Interviewer: The target is a DUF4926 domain-containing protein from Bacteroidota, possibly one domain of it: MEALRVHDPMGLTAPLPEYNLRRGEIGVIVDIGPENQYLVEFVGKNGIPYAMPTIHINNLMKVFLQADLL

The starting antibody Fv, numbered sequentially along its heavy (H:) and light (L:) chains, is: VH: EVQLVESGGGLVQPDGSLRLSCAVSGYSIRRGGVWNWIRQTPGKGLEWVASVSSLGYTYYNPSVKGRITISRDGSKNTFYLQMNSLRAEDTAVYYCAKRGLESGGLGGLVWGQGTLVTVSS VL: DIQLTQSPSSLSASVGDRVTITCRASKSLSSDSRNYLNWYQQKPGRAPKLLIYAASNLQSGVPSRFSGSGSGTHFTLTISSLQPEDFATYYCQQSLSPSYTFGQGTKVEIK

Predicted structure:
């Protein structure tokens, strides 16, 4: 919520059609930039990464995992 | 400031192997970022070769797939390019570079100084 | 792959000239009001140096005579008054895809 960190899982709150990413897609922060901007890596179900957009915090929602299993 | 220094270049015979190293200072490669190898030849200009993200996912240019492996060692803050079955077209200056939002904005790169790889008989 | 084509491939200019270089992309580099197009300067024997990121943002430490503009598939780099240290090769680069691609370069030479 407030202190986002590298490797936090994040959900998209709006689609990014150029990347074929829908609202609700989950990616992982791999870098943090100025002005609430985040580099987010999205990986397909086959384990192959397919998108790495820069996303403003207003279009991200922190995902909270009940079990901290990596 | 992030600094990147390449090493391991040199003269190698065709079908040989070579491992390049990129020593990183001023930023932990485990903390974040995307770590890249880019090469440059007079004929083909700048060509992206491979990347590895802080999560460990790897990305390869199709032109080098199967012959080239990117890897990292977080304890040494160093990432590598293993090149096998080298060909004349692999002759280039190899740069390591970081993609991240703290330097270079939306996917801009911070570059090392480069190391020359020459493949010749 | 996203192809980037620069124009011209080379040019000759005098100190004080206004120089414009274009970069055309095979698909739009714009997403969510952001342009995934960067510009680099490279002098012989040196690594590329970032000049402009996100099409129009000046990197820290870069002189204000450099500017960038454009969106979608068409982008420009402008040097408003060419200086002796600006004779170099200039590259555009897209970062929309994790598989980066670069333009072929534009060599700016002294006339």
């Amino acid at each position: 919520m407030e202190a986002l960190r590298v490797h936090d899982p994040m959900g998209l709150t709006a689609p990014l059609p150029e990347y074929n990413l829908r609202r609700g897609e989950i990616g992982v922060i791999v870098d943090i930039g100025p002005e609430n901007q985040y580099l987010v890596e999205f990986v397909g179900k086959n384990g192959i990464p397919y998108a790495m957009p820069t996303i403003h915090i207003n279009n991200l929602m922190k995902v909270f995992l009940q079990a901290d299993l990596l | 400031e992030v600094q990147l220094v390449e090493s391991g270049g040199g003269l190698v015979q065709p079908d040989g192997s070579l491992r390049l190293s990129c020593a990183v200072s001023g930023y932990s490669i485990r903390r974040g970022g995307v770590w890249n190898w880019i090469r440059q030849t007079p004929g083909k200009g700048l060509e992206w070769v491979a990347s590895v993200s802080s999560l460990g996912y790897t990305y390869y240019n199709p032109s080098v797939k199967g012959r080239i492996t990117i890897s990292r060692d977080g304890s040494k803050n160093t990432f590598y390019l293993q090149m096998n079955s080298l060909r004349a077209e692999d002759t280039a200056v190899y740069y390591c570079a970081k993609r991240g939002l703290e330097s270079g904005g939306l996917g801009g790169l911070v570059w090392g100084q480069g190391t020359l790889v020459t493949v010749s008989s | 792959d996203i192809q980037l084509t620069q124009s011209p491939s080379s040019l000759s200019a005098s100190v004080g000239d206004r120089v414009t270089i274009t970069c055309r992309a095979s698909k739009s580099l714009s997403s969510d009001s952001r342009n995934y197009l960067n510009w680099y300067q490279q002098k012989p024997g040196r690594a590329p140096k970032l000049l402009i990121y996100a099409a129009s943002n000046l990197q820290s430490g870069v002189p204000s005579r450099f500017s960038g503009s454009g969106s979608g598939t068409h982008f420009t780099l402008t040097i408003s008054s060419l200086q002796p240290e600006d004779f170099a090769t200039y590259y555009c680069q897209q970062s929309l895809s994790p598989s980066y691609t670069f333009g072929q370069g534009t060599k700016v030479e002294i006339k």

Designer: The structures and binding effects are predictions, not measurements, and may be mistaken.

Interviewer: The first trial is H:S53G, in CDR-H2. What happens?

Designer: It scores below the starting design, which remains the current lead. H:Ser53 hydrogen-bonds to target Glu41, and glycine has no hydroxyl to do that. Nearby H:Leu55 and H:Tyr57 also lose some packing, so the serine may help position the loop.

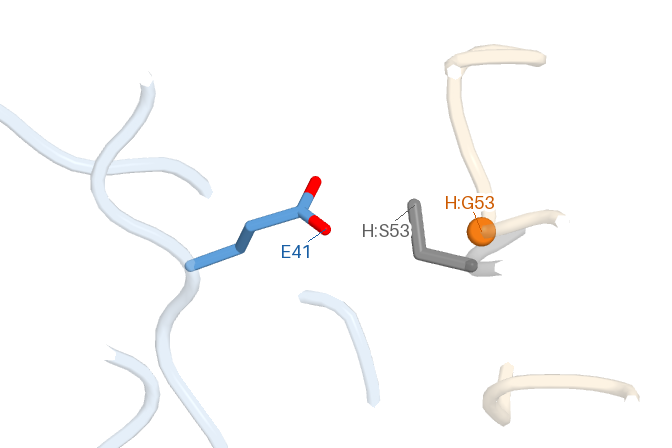
H:S53G beside target Glu41, with the old side chain in gray, the new in orange and target residues in blue. These views use one predicted model apiece and draw its polar contacts as dashes; the text follows the consensus of the predictions, so the two can differ.

Interviewer: What about L:Y36F, in CDR-L1?

Designer: That is a better predicted binder and becomes the current lead. Removing the hydroxyl costs a hydrogen bond to the backbone of target Thr54, and the ring only grazes target Tyr19. However, H:Glu102 no longer sits near target Asp31, so relief of charge repulsion might contribute indirectly.

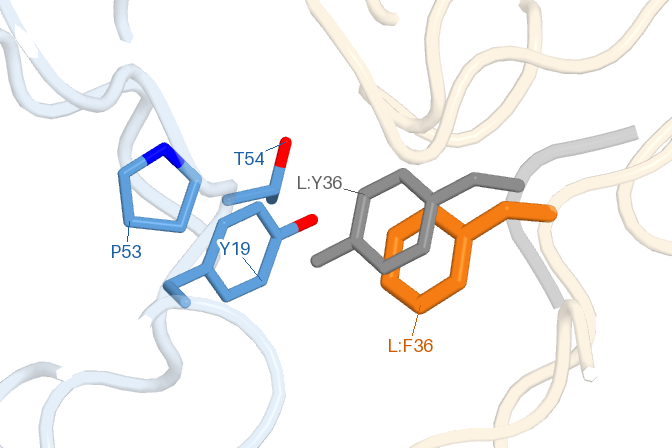
L:Y36F with target Tyr19, Pro53 and Thr54.

Interviewer: And H:R31L in CDR-H1 together with L:S31N in CDR-L1?

Designer: The pair scores far below the current lead. H:Leu31 only brushes target Val6, as the arginine does, and L:Asn31 keeps the serine's hydrogen bond and packing with target Glu18. These contacts don't explain the drop, and neither mutation can be blamed alone.

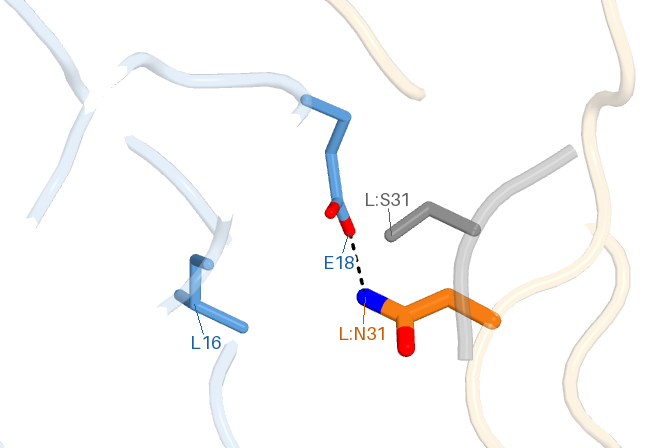
L:S31N with target Leu16 and Glu18.

Interviewer: How does H:G104L, in CDR-H3, fare?

Designer: It is expected to be a much weaker binder. The glycine has no consistent target contact, yet with leucine the antibody cannot be placed reliably. The loop may need glycine's small size or backbone freedom.

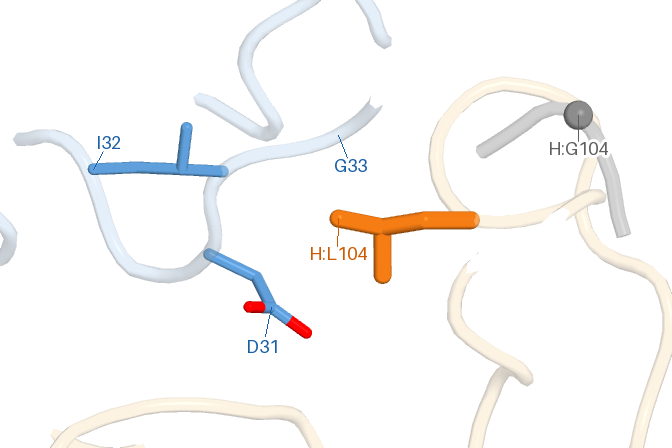
H:G104L laid onto the earlier design's pose, with target Asp31, Ile32 and Gly33.

Interviewer: What does H:L55I do in CDR-H2?

Designer: It makes a far poorer predicted binder. Both side chains rest against target His7, Val28 and Val30. But H:Ser54 switches its hydrogen bond from target His7 to the Val30 backbone, and L:Arg34 loses its bond to target Gln37. Isoleucine branches closer to the backbone, which may shift the fit.

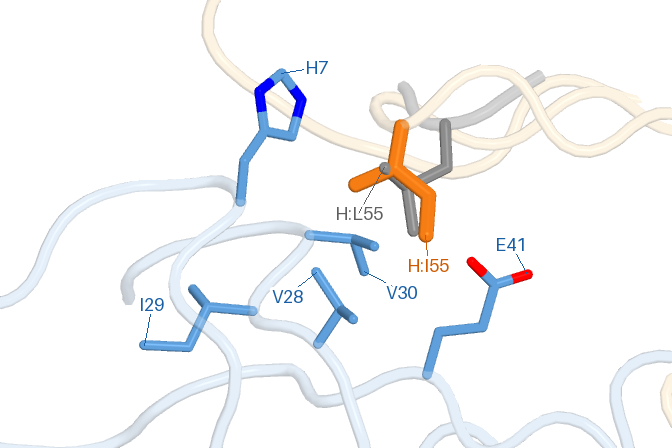
H:L55I with target His7, Val28 and Val30.

Interviewer: And L:R34K, in CDR-L1?

Designer: It scores about level with the current lead and isn't kept. Arginine hydrogen-bonds to target Gln37 and the Thr54 backbone, whereas lysine simply lies against Gln37. New packing by H:Leu106 and L:Phe36 on that patch may offset the lost bonds.

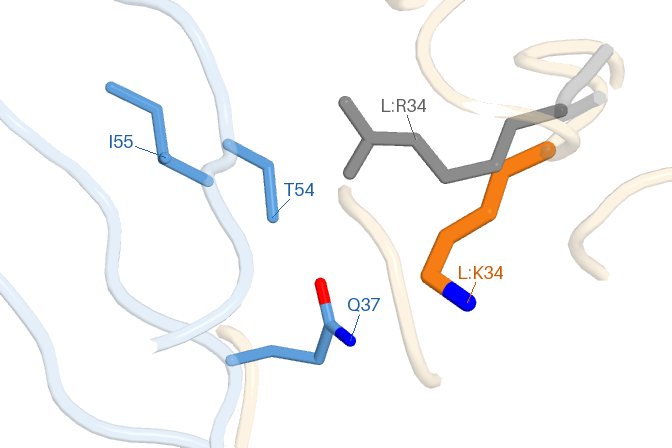
L:R34K with target Gln37, Thr54 and Ile55.

Interviewer: What comes of H:L101M, in CDR-H3?

Designer: It is expected to be a stronger binder and is carried forward. Methionine keeps leucine's contacts with target Asp31, Ile32 and Gly33 and also reaches target Leu39. Its longer, flexible chain probably fits that hydrophobic spot better.

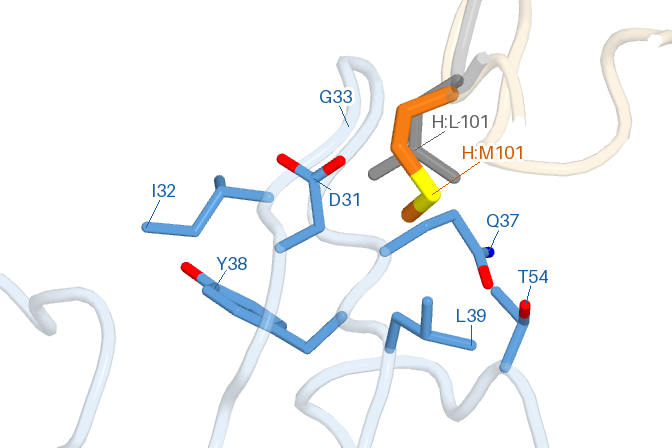
H:L101M with target Asp31, Ile32, Gly33 and Leu39.

Interviewer: And H:M101R at the same position?

Designer: That scores far below the current lead, so methionine stays. Arginine only skims target Asp31 and Ile32, forming no salt bridge and giving up the packing. H:Tyr27 and H:Gly105 lose hydrogen bonds, and H:Glu102 again approaches target Asp31. Despite the nearby acid, this position seems to favor a nonpolar side chain.

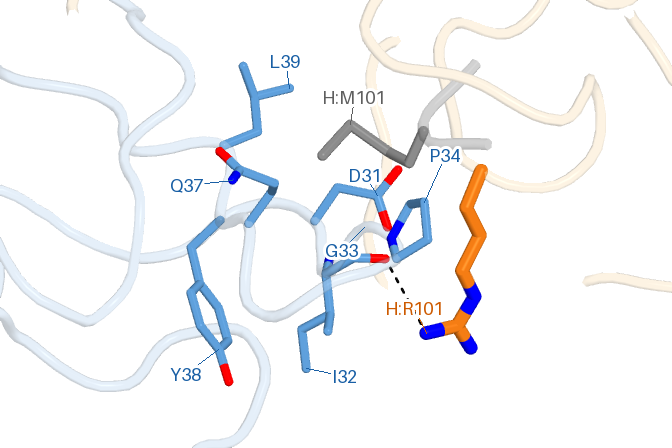
H:M101R with target Asp31, Ile32 and Leu39.

Interviewer: How about H:R31K, in CDR-H1?

Designer: It is a comparable predicted binder, and the current lead stands. Either basic residue makes only glancing contact with target Val6. Elsewhere, L:Asp32 gains a hydrogen bond to target Asn59 while H:Gly105 loses one to target Thr54, perhaps an even trade.

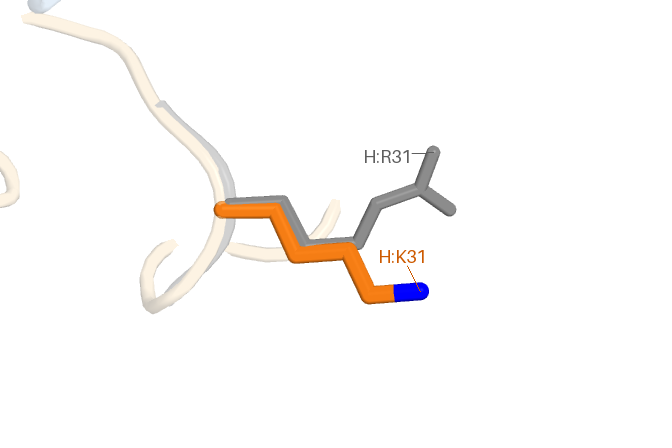
H:R31K, with no target residue close enough to draw.

Interviewer: What happens with H:R31S and L:R34L together?

Designer: They score above the current lead, and both are kept. H:Ser31 stays on the fringe of target Val6. L:Leu34 replaces arginine's hydrogen bonds with packing against target Gln37. L:Phe36 settles against target Thr54 and L:Asp32 bonds to target Asn59, although H:Tyr27 loses its bond to target Asp31. The light-chain loop may sit more snugly, but neither mutation is tested alone.

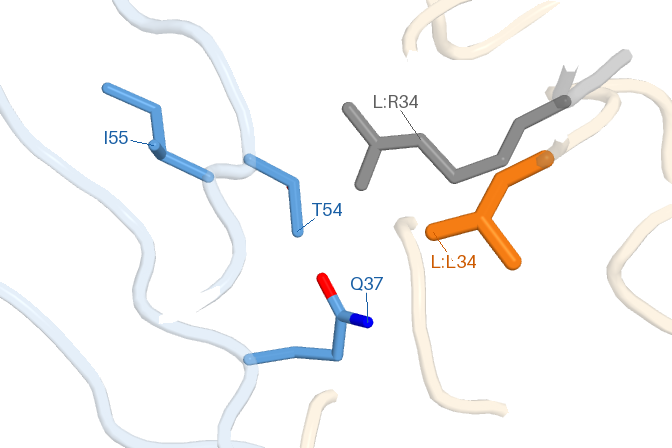
L:R34L with target Gln37, Thr54 and Ile55.

Interviewer: Back in CDR-H2, what about H:L55N?

Designer: It scores about the same, so leucine stays. Asparagine still touches target Val28 and exchanges the other packing for hydrogen bonds to target His7, Glu41 and the Ile29 backbone. Neighboring residues gain contacts too, but the losses include the H:Ser54 bond to target His7 and the H:Lys98 salt bridge to target Asp31. The changes appear to cancel.

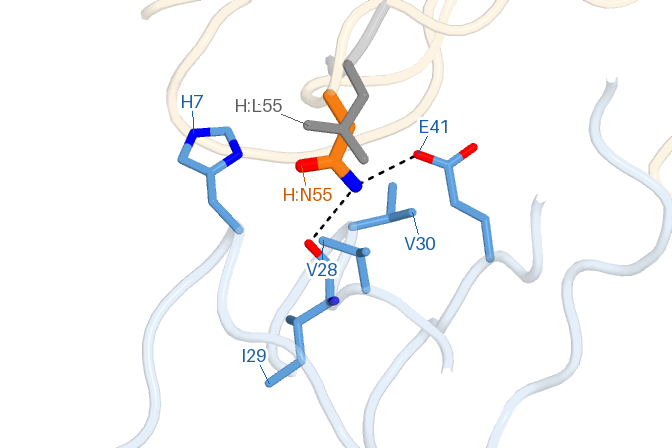
H:L55N with target His7, Val28, Ile29 and Glu41.

Interviewer: And H:S54L combined with L:S31A?

Designer: That design is expected to be a weaker binder and is set aside. H:Leu54 lies against target Val6, His7 and Val30 but cannot make the serine's hydrogen bond to His7. L:Ala31 likewise touches target Glu18 without bonding to it. Packing apparently fails to replace the hydroxyls, though either mutation could be responsible.

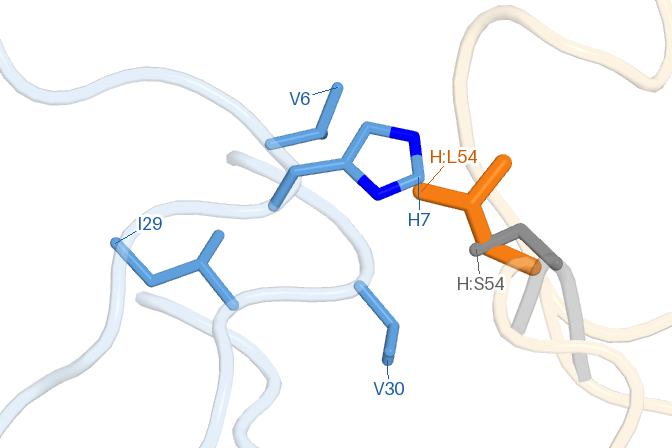
H:S54L with target Val6, His7 and Val30.

Interviewer: How does H:Y57D, in CDR-H2, turn out?

Designer: It is a much poorer predicted binder. The tyrosine spreads across target Glu41, Val43, Gly47 and Pro49. Aspartate reaches only Glu41 and Pro49 and puts a negative charge beside that glutamate. Lost packing and repulsion probably both matter.

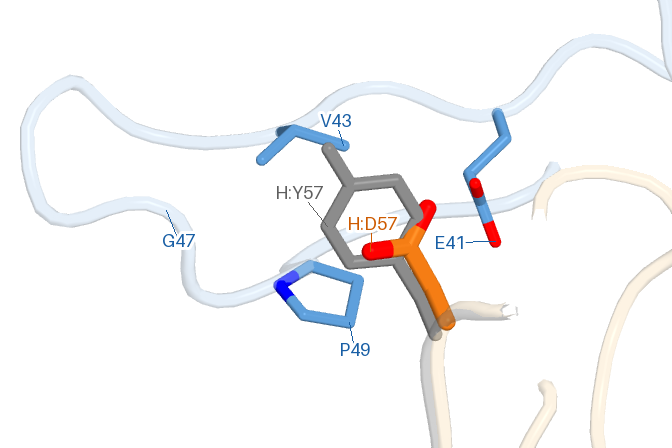
H:Y57D with target Glu41, Val43, Gly47 and Pro49.

Interviewer: What about H:G32K in CDR-H1 with H:S53L in CDR-H2?

Designer: Together they score far below the current lead. Beforehand, the glycine lightly touches target Val6 and Val30, and the serine bonds to target Glu41. Afterward, no dependable binding arrangement emerges. Crowding at either small position is plausible, but there are no reliable contacts to confirm it.

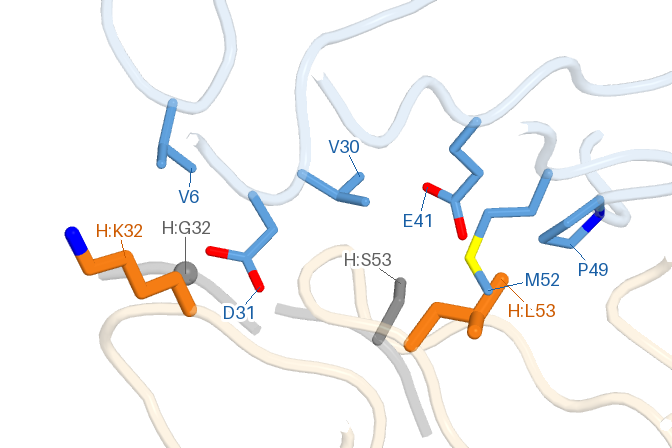
H:S53L and H:G32K with target Val6, Val30, Asp31 and Glu41.

Interviewer: And H:E102G in CDR-H3 with L:L96F in CDR-L3?

Designer: This pair gives a better predicted binder and becomes the current lead. H:Glu102 has no stable contact, and glycine, which just brushes target Ile32, removes an acid that approaches target Asp31 in some earlier designs. L:Phe96 keeps leucine's packing and backbone hydrogen bond with target Tyr19, and its larger ring also covers target Glu18. H:Leu106 gains contact with target Pro34. Either mutation, or both, could account for the improvement.

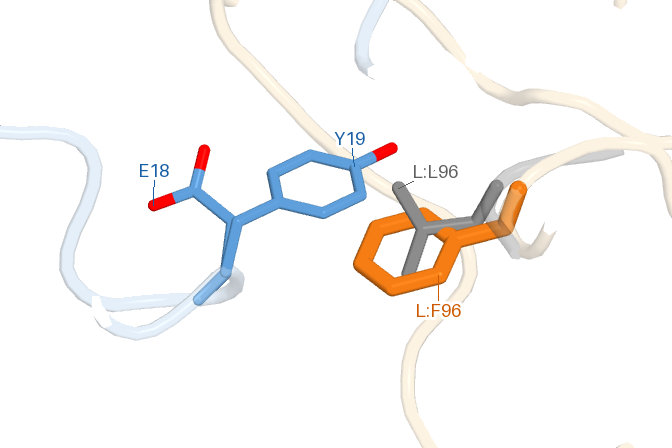
L:L96F with target Glu18 and Tyr19.

Interviewer: What do H:S53R and L:F96R do together?

Designer: The result is expected to be a far weaker binder. H:Arg53 turns the hydrogen bond with target Glu41 into a salt bridge, but H:Leu55 loses contact with target Val28 and Val30, and H:Tyr57 with Glu41. L:Arg96 still lies against target Glu18 and Tyr19, now bonding to the Glu18 backbone instead of Tyr19. Extra bulk may displace CDR-H2, though the two effects cannot be separated.

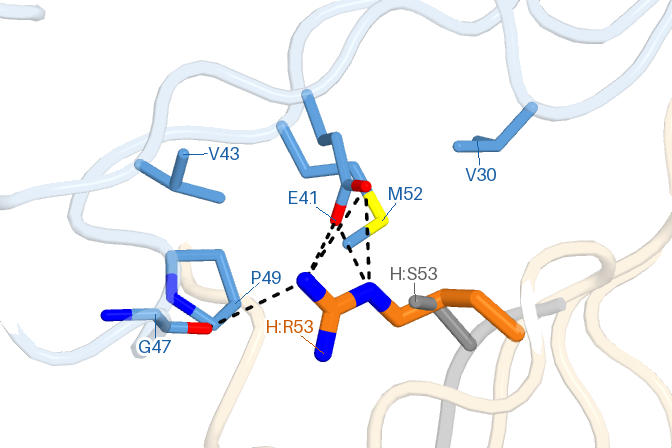
H:S53R with target Val30, Glu41 and Pro49.

Interviewer: Which design comes out best overall?

Designer: The one carrying H:R31S, H:L101M, H:E102G, L:R34L, L:Y36F and L:L96F. It scores far above the start, with a confidently predicted interface: VH: EVQLVESGGGLVQPDGSLRLSCAVSGYSIRSGGVWNWIRQTPGKGLEWVASVSSLGYTYYNPSVKGRITISRDGSKNTFYLQMNSLRAEDTAVYYCAKRGMGSGGLGGLVWGQGTLVTVSS VL: DIQLTQSPSSLSASVGDRVTITCRASKSLSSDSLNFLNWYQQKPGRAPKLLIYAASNLQSGVPSRFSGSGSGTHFTLTISSLQPEDFATYYCQQSFSPSYTFGQGTKVEIK

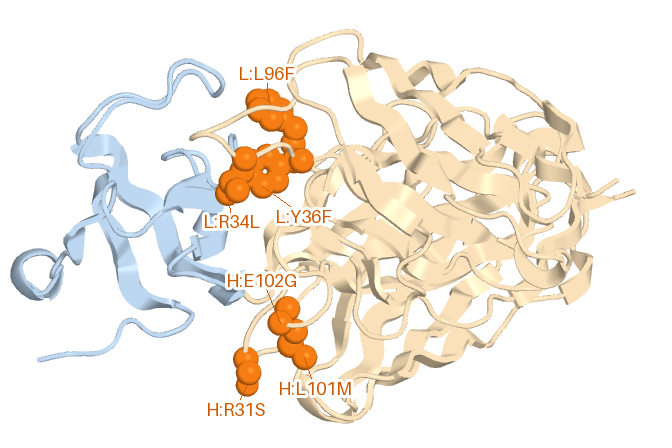
The whole final complex, with the target in pale blue, the binder in pale orange and side chains that differ from the start as orange spheres.

Interviewer: So what does this target want from a binder?

Designer: The predictions favor preserving CDR-H2. That means small hydrogen-bonding side chains at H:Ser53 and H:Ser54, facing target Glu41 and His7, and a broad aromatic ring at H:Tyr57. At H:Leu55, shape seems to matter more than hydrophobicity, since asparagine is tolerated and isoleucine is not. H:Tyr59 bonds to target Glu41, H:Lys98 pairs with target Asp31, and H:Gly33 makes a backbone bond with target Val30, though no trial tests those three.

Elsewhere, the predictions favor nonpolar packing: H:Met101 against target Asp31, L:Phe36 against Thr54, L:Leu34 against Gln37, and L:Phe96 against Glu18 and Tyr19. Support for the last two comes only from paired mutations, as does the case for keeping L:Ser31 and for replacing H:Arg31 and H:Glu102.

They disfavor an acid beside target Glu41, arginine in place of H:Met101, and bulk at H:Gly104. Every design that replaces H:Ser53 is a poorer predicted binder, even the one that gains a salt bridge.